Minibinder variants against bacterial ribosomal protein S23

The target is a bacterial protein annotated as ribosomal protein S23, and the sequence used may be one domain of it. Its site combines the N-terminal stretch, a central loop with its flanking helices, and the C-terminal helix.

Target sequence: MVRKKIKTFEDLEIWQLGHKLSLIIYKITGKYPRNELFGLISQLRRAAISIPANIVEGYYRNTTKELIQFLYHARGSCGEVIYFLILSRDLNYISEKDYGELRNEYNILIRKITAMINSLKNK

Starting design, a 72-residue minibinder: DKERFNRLYEESLKYLKENFGIENDDDIEFEGSYENELGIVAFAFYGKKEKRVAVFVYVNGEVSFTIFPLER

Computed backbone of the complex, before any changes:
Amino acid sequence: MVRKKIKTFEDLEIWQLGHKLSLIIYKITGKYPRNELFGLISQLRRAAISIPANIVEGYYRNTTKELIQFLYHARGSCGEVIYFLILSRDLNYISEKDYGELRNEYNILIRKITAMINSLKNK
Amino acid sequence: DKERFNRLYEESLKYLKENFGIENDDDIEFEGSYENELGIVAFAFYGKKEKRVAVFVYVNGEVSFTIFPLER
């Protein structure tokens, strides 16, 4: 099993996955048509970076209730990204392969965040 | 699978004790657990001395864990 000291939010696996996926989103959207710069590119990038940003926000909160709220926000942003990925595929901006791989990664993140929220709520 | 759930619980607790220097079970408060139909399992523990909550999430036999500073 993984043995890891947590000293900062950068040590959190859900943050690391969210950050890694954000970098991939920036790379992929760099190939989108330039007329999407202030449209789909901007919206997809915003949604993607909101995920690790909300995890950091929850990390600095002092109560379980507050932590859960920011985890909900992070999960909601995962859903937004999935929608924008569906749209990107249907507009032929990304391949079916890239879409499938990215969607799978965001689904894993949703499942991890959901499991965390539910464990924190079930006493 | 109850055997798997119990094994993962004990693994999580052992890791928590080893990494927080917790020698007394009274210094750990169990906050909750979760399991779904896909076999995803999670456990949340609060360390009274550390004032932190640790959450372990198991997906496909791989563990992810997160520790948050939390004061009560």

The binder meets the site mainly through four strands. Its Tyr34, Ile40, Ala42, Ala44, Val55 and Val57 lie along the target's C-terminal helix, while its fourth strand reaches the N-terminal region and the area around target Tyr59. All structures, and all calls on whether binding rises, falls or holds, are computed rather than measured.

Trial 1 swaps Ser33 to Thr and Tyr34 to Phe in the binder's first strand. The predicted hold on the target is looser. In the starting design, Ser33 pairs its backbone with target Asn122, and Tyr34 rests on target Ala115, Asn118 and Ser119. The variant has no reliable pose, and the added branch at 33 cannot be separated from the missing hydroxyl at 34.

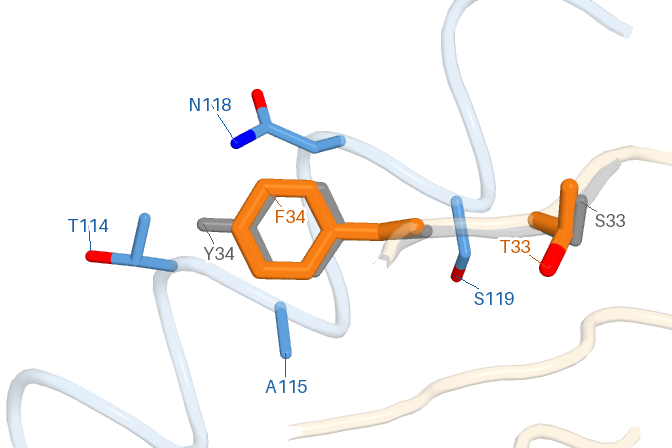
Ser33 to Thr and Tyr34 to Phe, with old side chains in gray, new ones in orange, and target Ala115, Asn118 and Ser119 in blue. Each close-up shows one of several predicted models, with close polar atoms joined by dashes; the text counts only contacts that most of the models share.

Trial 2 swaps Ile40 to Leu in the second strand. Of the two, the best design so far and this variant, the better predicted binder is the former. Ile40 leans on target Arg111, while Leu40 cannot be placed with confidence. Isoleucine branches nearer the backbone, which may suit a strand better.

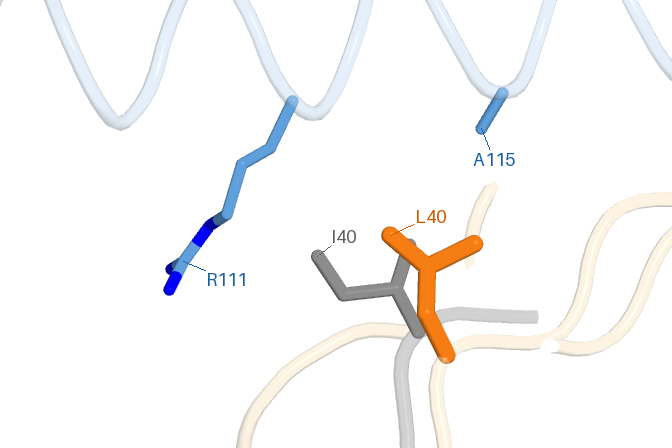
Ile40 to Leu beside target Arg111 and Ala115.

Trial 3, Val59 to Gln in the third strand, leaves predicted binding about flat. Valine only grazes target Lys112, and the longer glutamine brushes Ile108, Arg111 and Lys112 just as lightly. Binder Leu70 gains contact with target Leu67, but the swap is not kept.

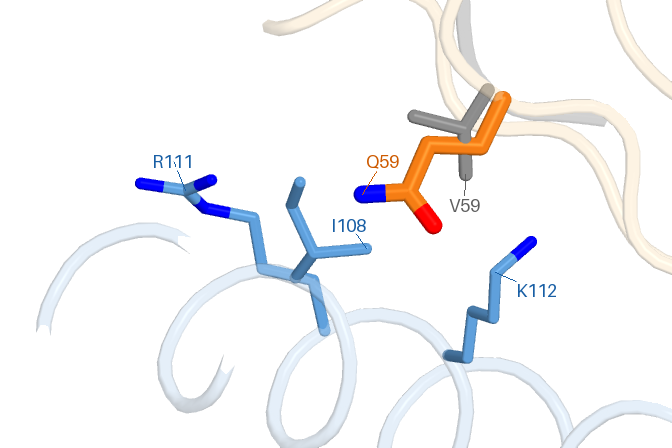
Val59 to Gln near target Ile108, Arg111 and Lys112.

The short version for trial 4, Glu18 to Asp with Val55 to Ser: likely worse binding. Glu18, in the first helix, hardly reaches target Arg3, whereas Val55, in the third strand, sits against target Met116 and Leu120. A polar serine plausibly suits that greasy patch poorly, though the swaps come together and the new pose is uncertain.

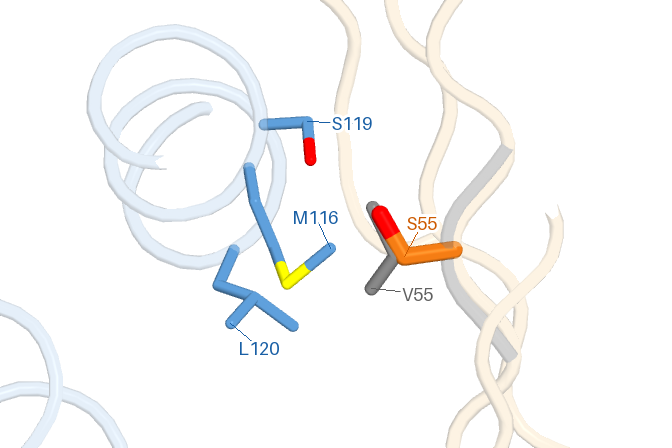
Val55 to Ser with target Met116, Ser119 and Leu120.

Trial 5 changes Tyr34 to Val, and the modelled hold loosens. No dependable pose emerges, but valine is probably too short to cover target Ala115, Asn118 and Ser119 as the ring does.

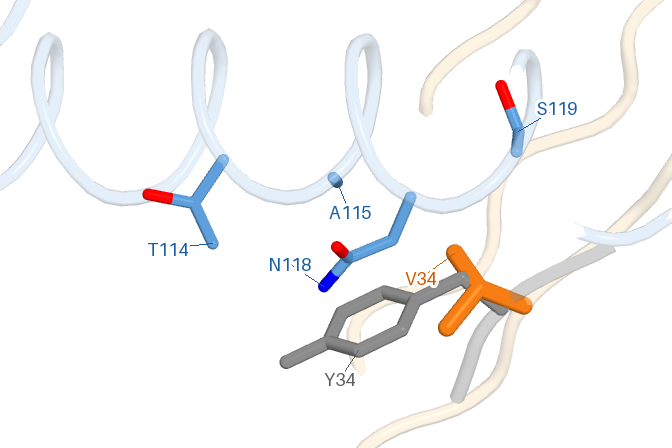
Tyr34 to Val beside target Ala115, Asn118 and Ser119.

Trial 6 swaps Glu11 to Lys in the binder's first helix. Between this and the best design so far, neither is predicted to bind better. Neither side chain keeps a steady contact with the target, which probably explains why reversing the charge matters so little.

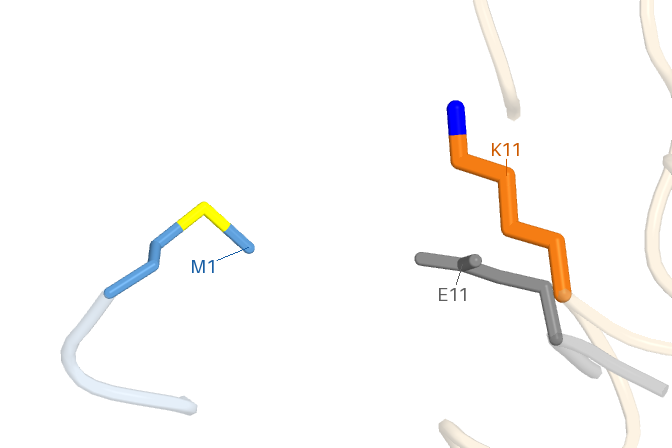
Glu11 to Lys, shown with target Met1.

Trial 7, Glu11 to Val, leaves computed binding about level. Valine also finds no lasting partner. The backbone hydrogen bond from binder Ser33 to target Asn122 drops out without evident cost. Neither swap at 11 is carried forward.

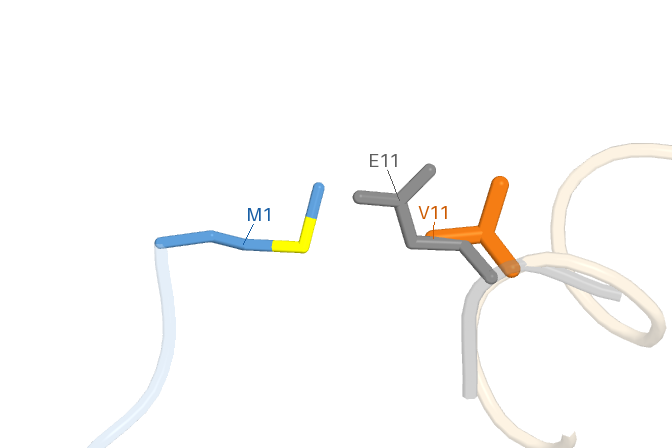
Glu11 to Val, shown with target Met1.

For trial 8, Tyr34 to Thr with Ala44 to Met, the short version is likely far worse binding. Threonine removes the ring from the target's C-terminal helix, and methionine adds bulk where the second strand's Ala44 fits against target Ser119 and Leu120. Lost coverage, crowding or both may be responsible, with no trustworthy pose to decide.

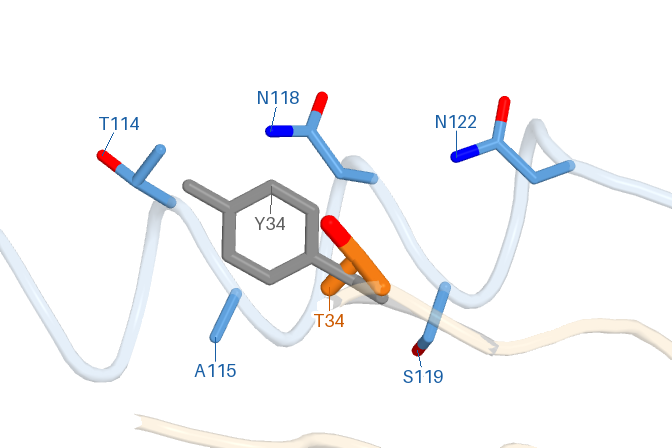
Tyr34 to Thr, laid onto the earlier design's pose, with target Ala115, Asn118 and Ser119.

Trial 9 changes Phe65 to Tyr in the fourth strand. The predicted hold is neither tighter nor looser. Phenylalanine skims target Glu13, while tyrosine lies against target Arg3 and Ile6 and hydrogen-bonds to the Lys4 backbone. Losses may offset this: binder Ser64 gives up its hydrogen bond to target Lys112, and binder Leu70 leaves target Asn62.

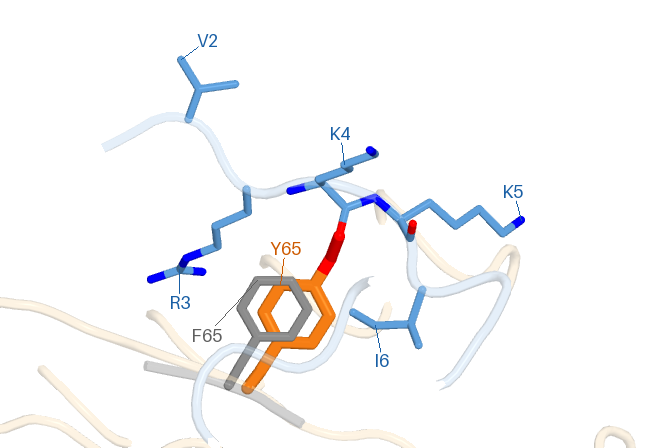
Phe65 to Tyr near target Arg3, Lys4 and Ile6.

Trial 10 swaps Ile40 to Lys and Ala42 to Val. Of the two designs, the best so far is predicted to bind far better. Lysine would bring a positive charge beside target Arg111, and valine could crowd the spot where Ala42 meets target Ala115. Both are inferences, since neither swap is tested alone and the pose is unresolved.

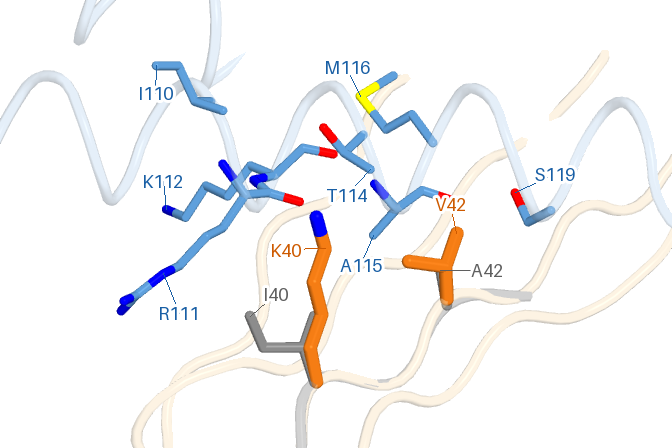
Ile40 to Lys and Ala42 to Val, laid onto the earlier design's pose, with target Arg111 and Ala115.

Trial 11, Phe43 to Glu with Glu71 to Leu, sends predicted binding far down. Phe43, in the second strand, scarcely touches target Ser119, and Glu71, in the final loop, bonds to target Asn62 through the backbone. These contacts do not explain the drop, and the variant cannot be placed reliably. Losing Phe43 might disturb the binder's own fold. The starting design remains the best so far.

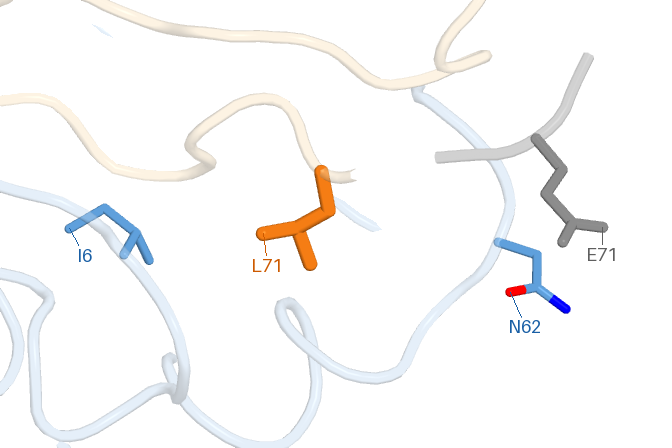
Glu71 to Leu, laid onto the earlier design's pose, with target Ile6 and Asn62.

Trial 12, Thr66 to Asp in the fourth strand, in short: likely far better binding. Threonine rests on target Leu12 and Met116. Aspartate sits against Leu12 and Glu13 and hydrogen-bonds to the backbone of Glu13 and Ile14. These residues begin a target helix, where free backbone NH groups welcome a negative charge, so helix capping is the probable reason. Binder Phe68 also gains target Leu12, while binder Ser64 loses its hydrogen bonds to target Glu13 and Lys112. Asp66 is carried forward.

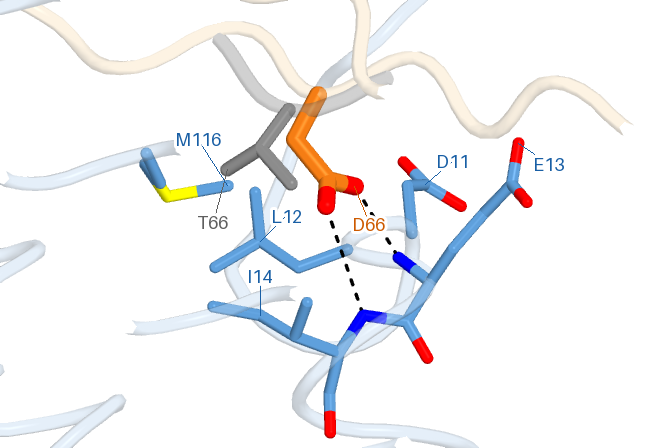
Thr66 to Asp with target Leu12, Glu13, Ile14 and Met116.

Trial 13 changes the neighbouring Ile67 to Asp, and the predicted hold tightens. Nonpolar contact with target Ile6 gives way to a salt bridge with target Lys7, suggesting that an acid suits this basic stretch. Binder Arg52 gains a hydrogen bond to target Tyr59, though it also comes against the like-charged Lys7. Asp67 joins the best design so far.

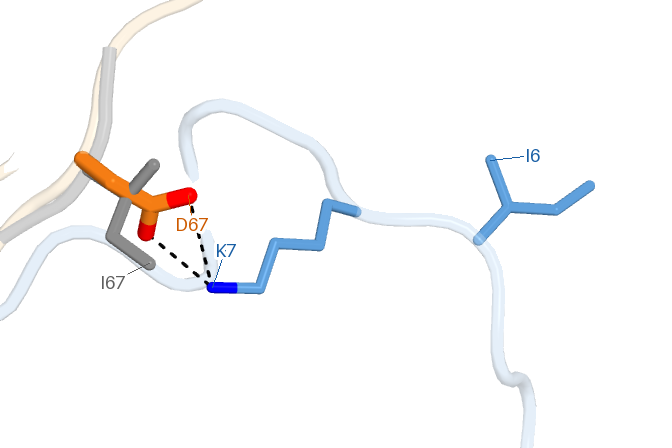
Ile67 to Asp beside target Ile6 and Lys7.

Trial 14 swaps Glu31 to Met and Ala42 to Ser. Neither this variant nor the best design so far is the clearly better predicted binder. Glu31, in the first strand, grazes target Ser119 and Asn122, whereas methionine reaches target Thr64. Ser42 keeps alanine's contact with target Ala115 and hydrogen-bonds to its backbone and to Ser119. Binder Asp66 loses a contact with target Met116, and burying a hydroxyl may cost what its bonds return. Neither swap is kept.

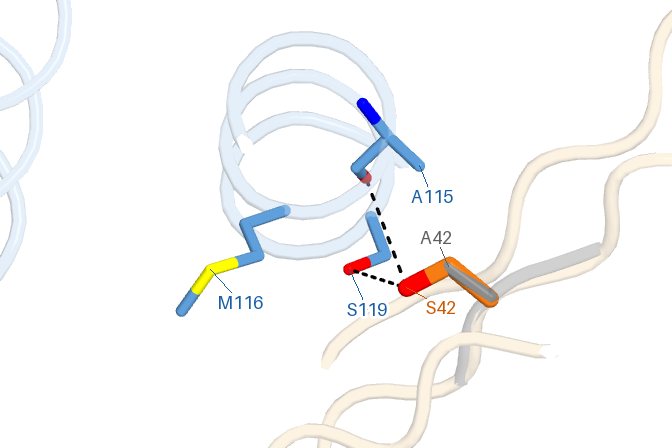
Ala42 to Ser with target Ala115, Met116 and Ser119.

Trial 15, Asn19 to Tyr with Leu70 to Met, moves predicted binding up. Asn19, in the first helix, only brushes target Lys7. Tyr19 spreads over target Val2, Arg3 and Lys5, with hydrogen bonds to Lys5 and the Ile6 backbone. Met70, in the final loop, keeps leucine's contacts with target Thr63 and Thr64 and adds Leu67. Binder Tyr15 and Glu18 settle against target Val2, while binder Arg52 leaves target Lys7 and Tyr59. Broader packing may explain the gain, but neither swap can be credited alone. Both are kept.

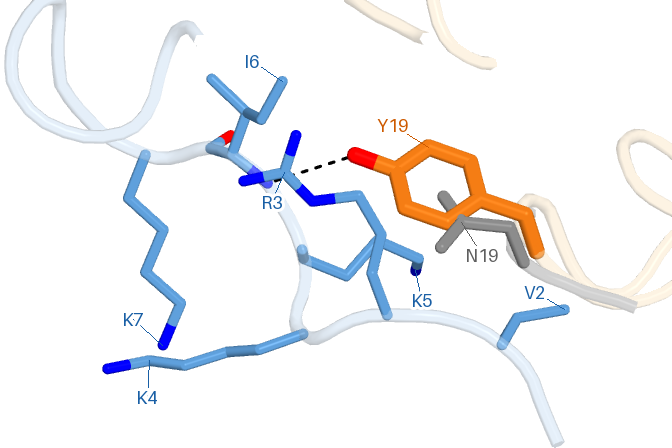
Asn19 to Tyr along target Val2 through Lys7.

Trial 16 repeats Phe65 to Tyr on this newer design. The short version: likely no change. Phe65 now already contacts target Arg3. Tyrosine adds target Ile6 and trades a backbone hydrogen bond with Arg3 for one with Glu13. Binder Tyr15, Glu18 and Tyr19 all lose target Val2, so contacts seem mostly to be redistributed. The swap is dropped.

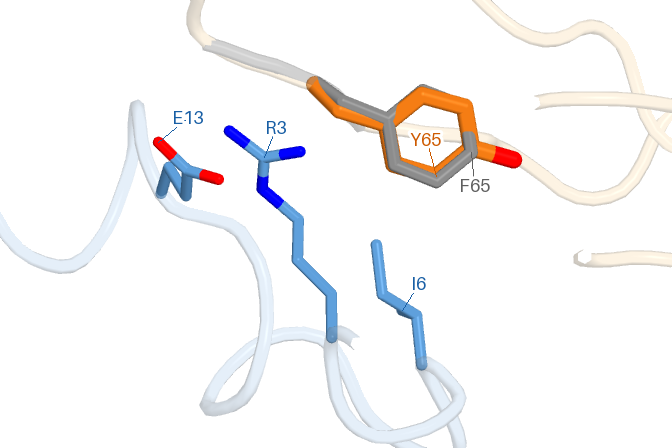
Phe65 to Tyr with target Arg3, Ile6 and Glu13.

The best design overall carries Asn19 to Tyr, Thr66 to Asp, Ile67 to Asp and Leu70 to Met. It is predicted to bind far better than the start, with a confidently modelled interface.

Final sequence: DKERFNRLYEESLKYLKEYFGIENDDDIEFEGSYENELGIVAFAFYGKKEKRVAVFVYVNGEVSFDDFPMER

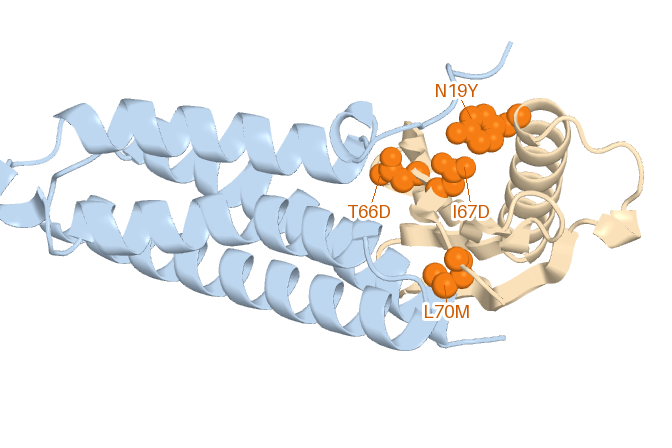
The final complex, with the target in pale blue, the binder in pale orange and side chains that differ from the start as orange spheres.

The predictions most clearly favor aspartate at binder position 66, which bonds to the backbone of target Glu13 and Ile14 and, in the final model, forms a salt bridge with target Arg3. They also favor aspartate at 67, although its bridge to target Lys7 is not among the final contacts. Tyr19 on the target's N-terminal stretch and Met70 by its central loop are favored as a pair. Binder Phe68, never varied, spans target Leu12, Tyr59, Leu67 and Met116.

Against the target's C-terminal helix, the predictions favor keeping a close, mostly nonpolar binder face: tyrosine at 34, isoleucine at 40, small residues at 42 and 44, and valine at 55. They disfavor valine at 34 and leucine at 40. Paired swaps also argue, less directly, against positive charge at 40, bulk at 42 or 44, a polar residue at 55 and an acid at 43. The swaps tried at 11, 59 and 65 leave predicted binding about where it was, even when they add contacts.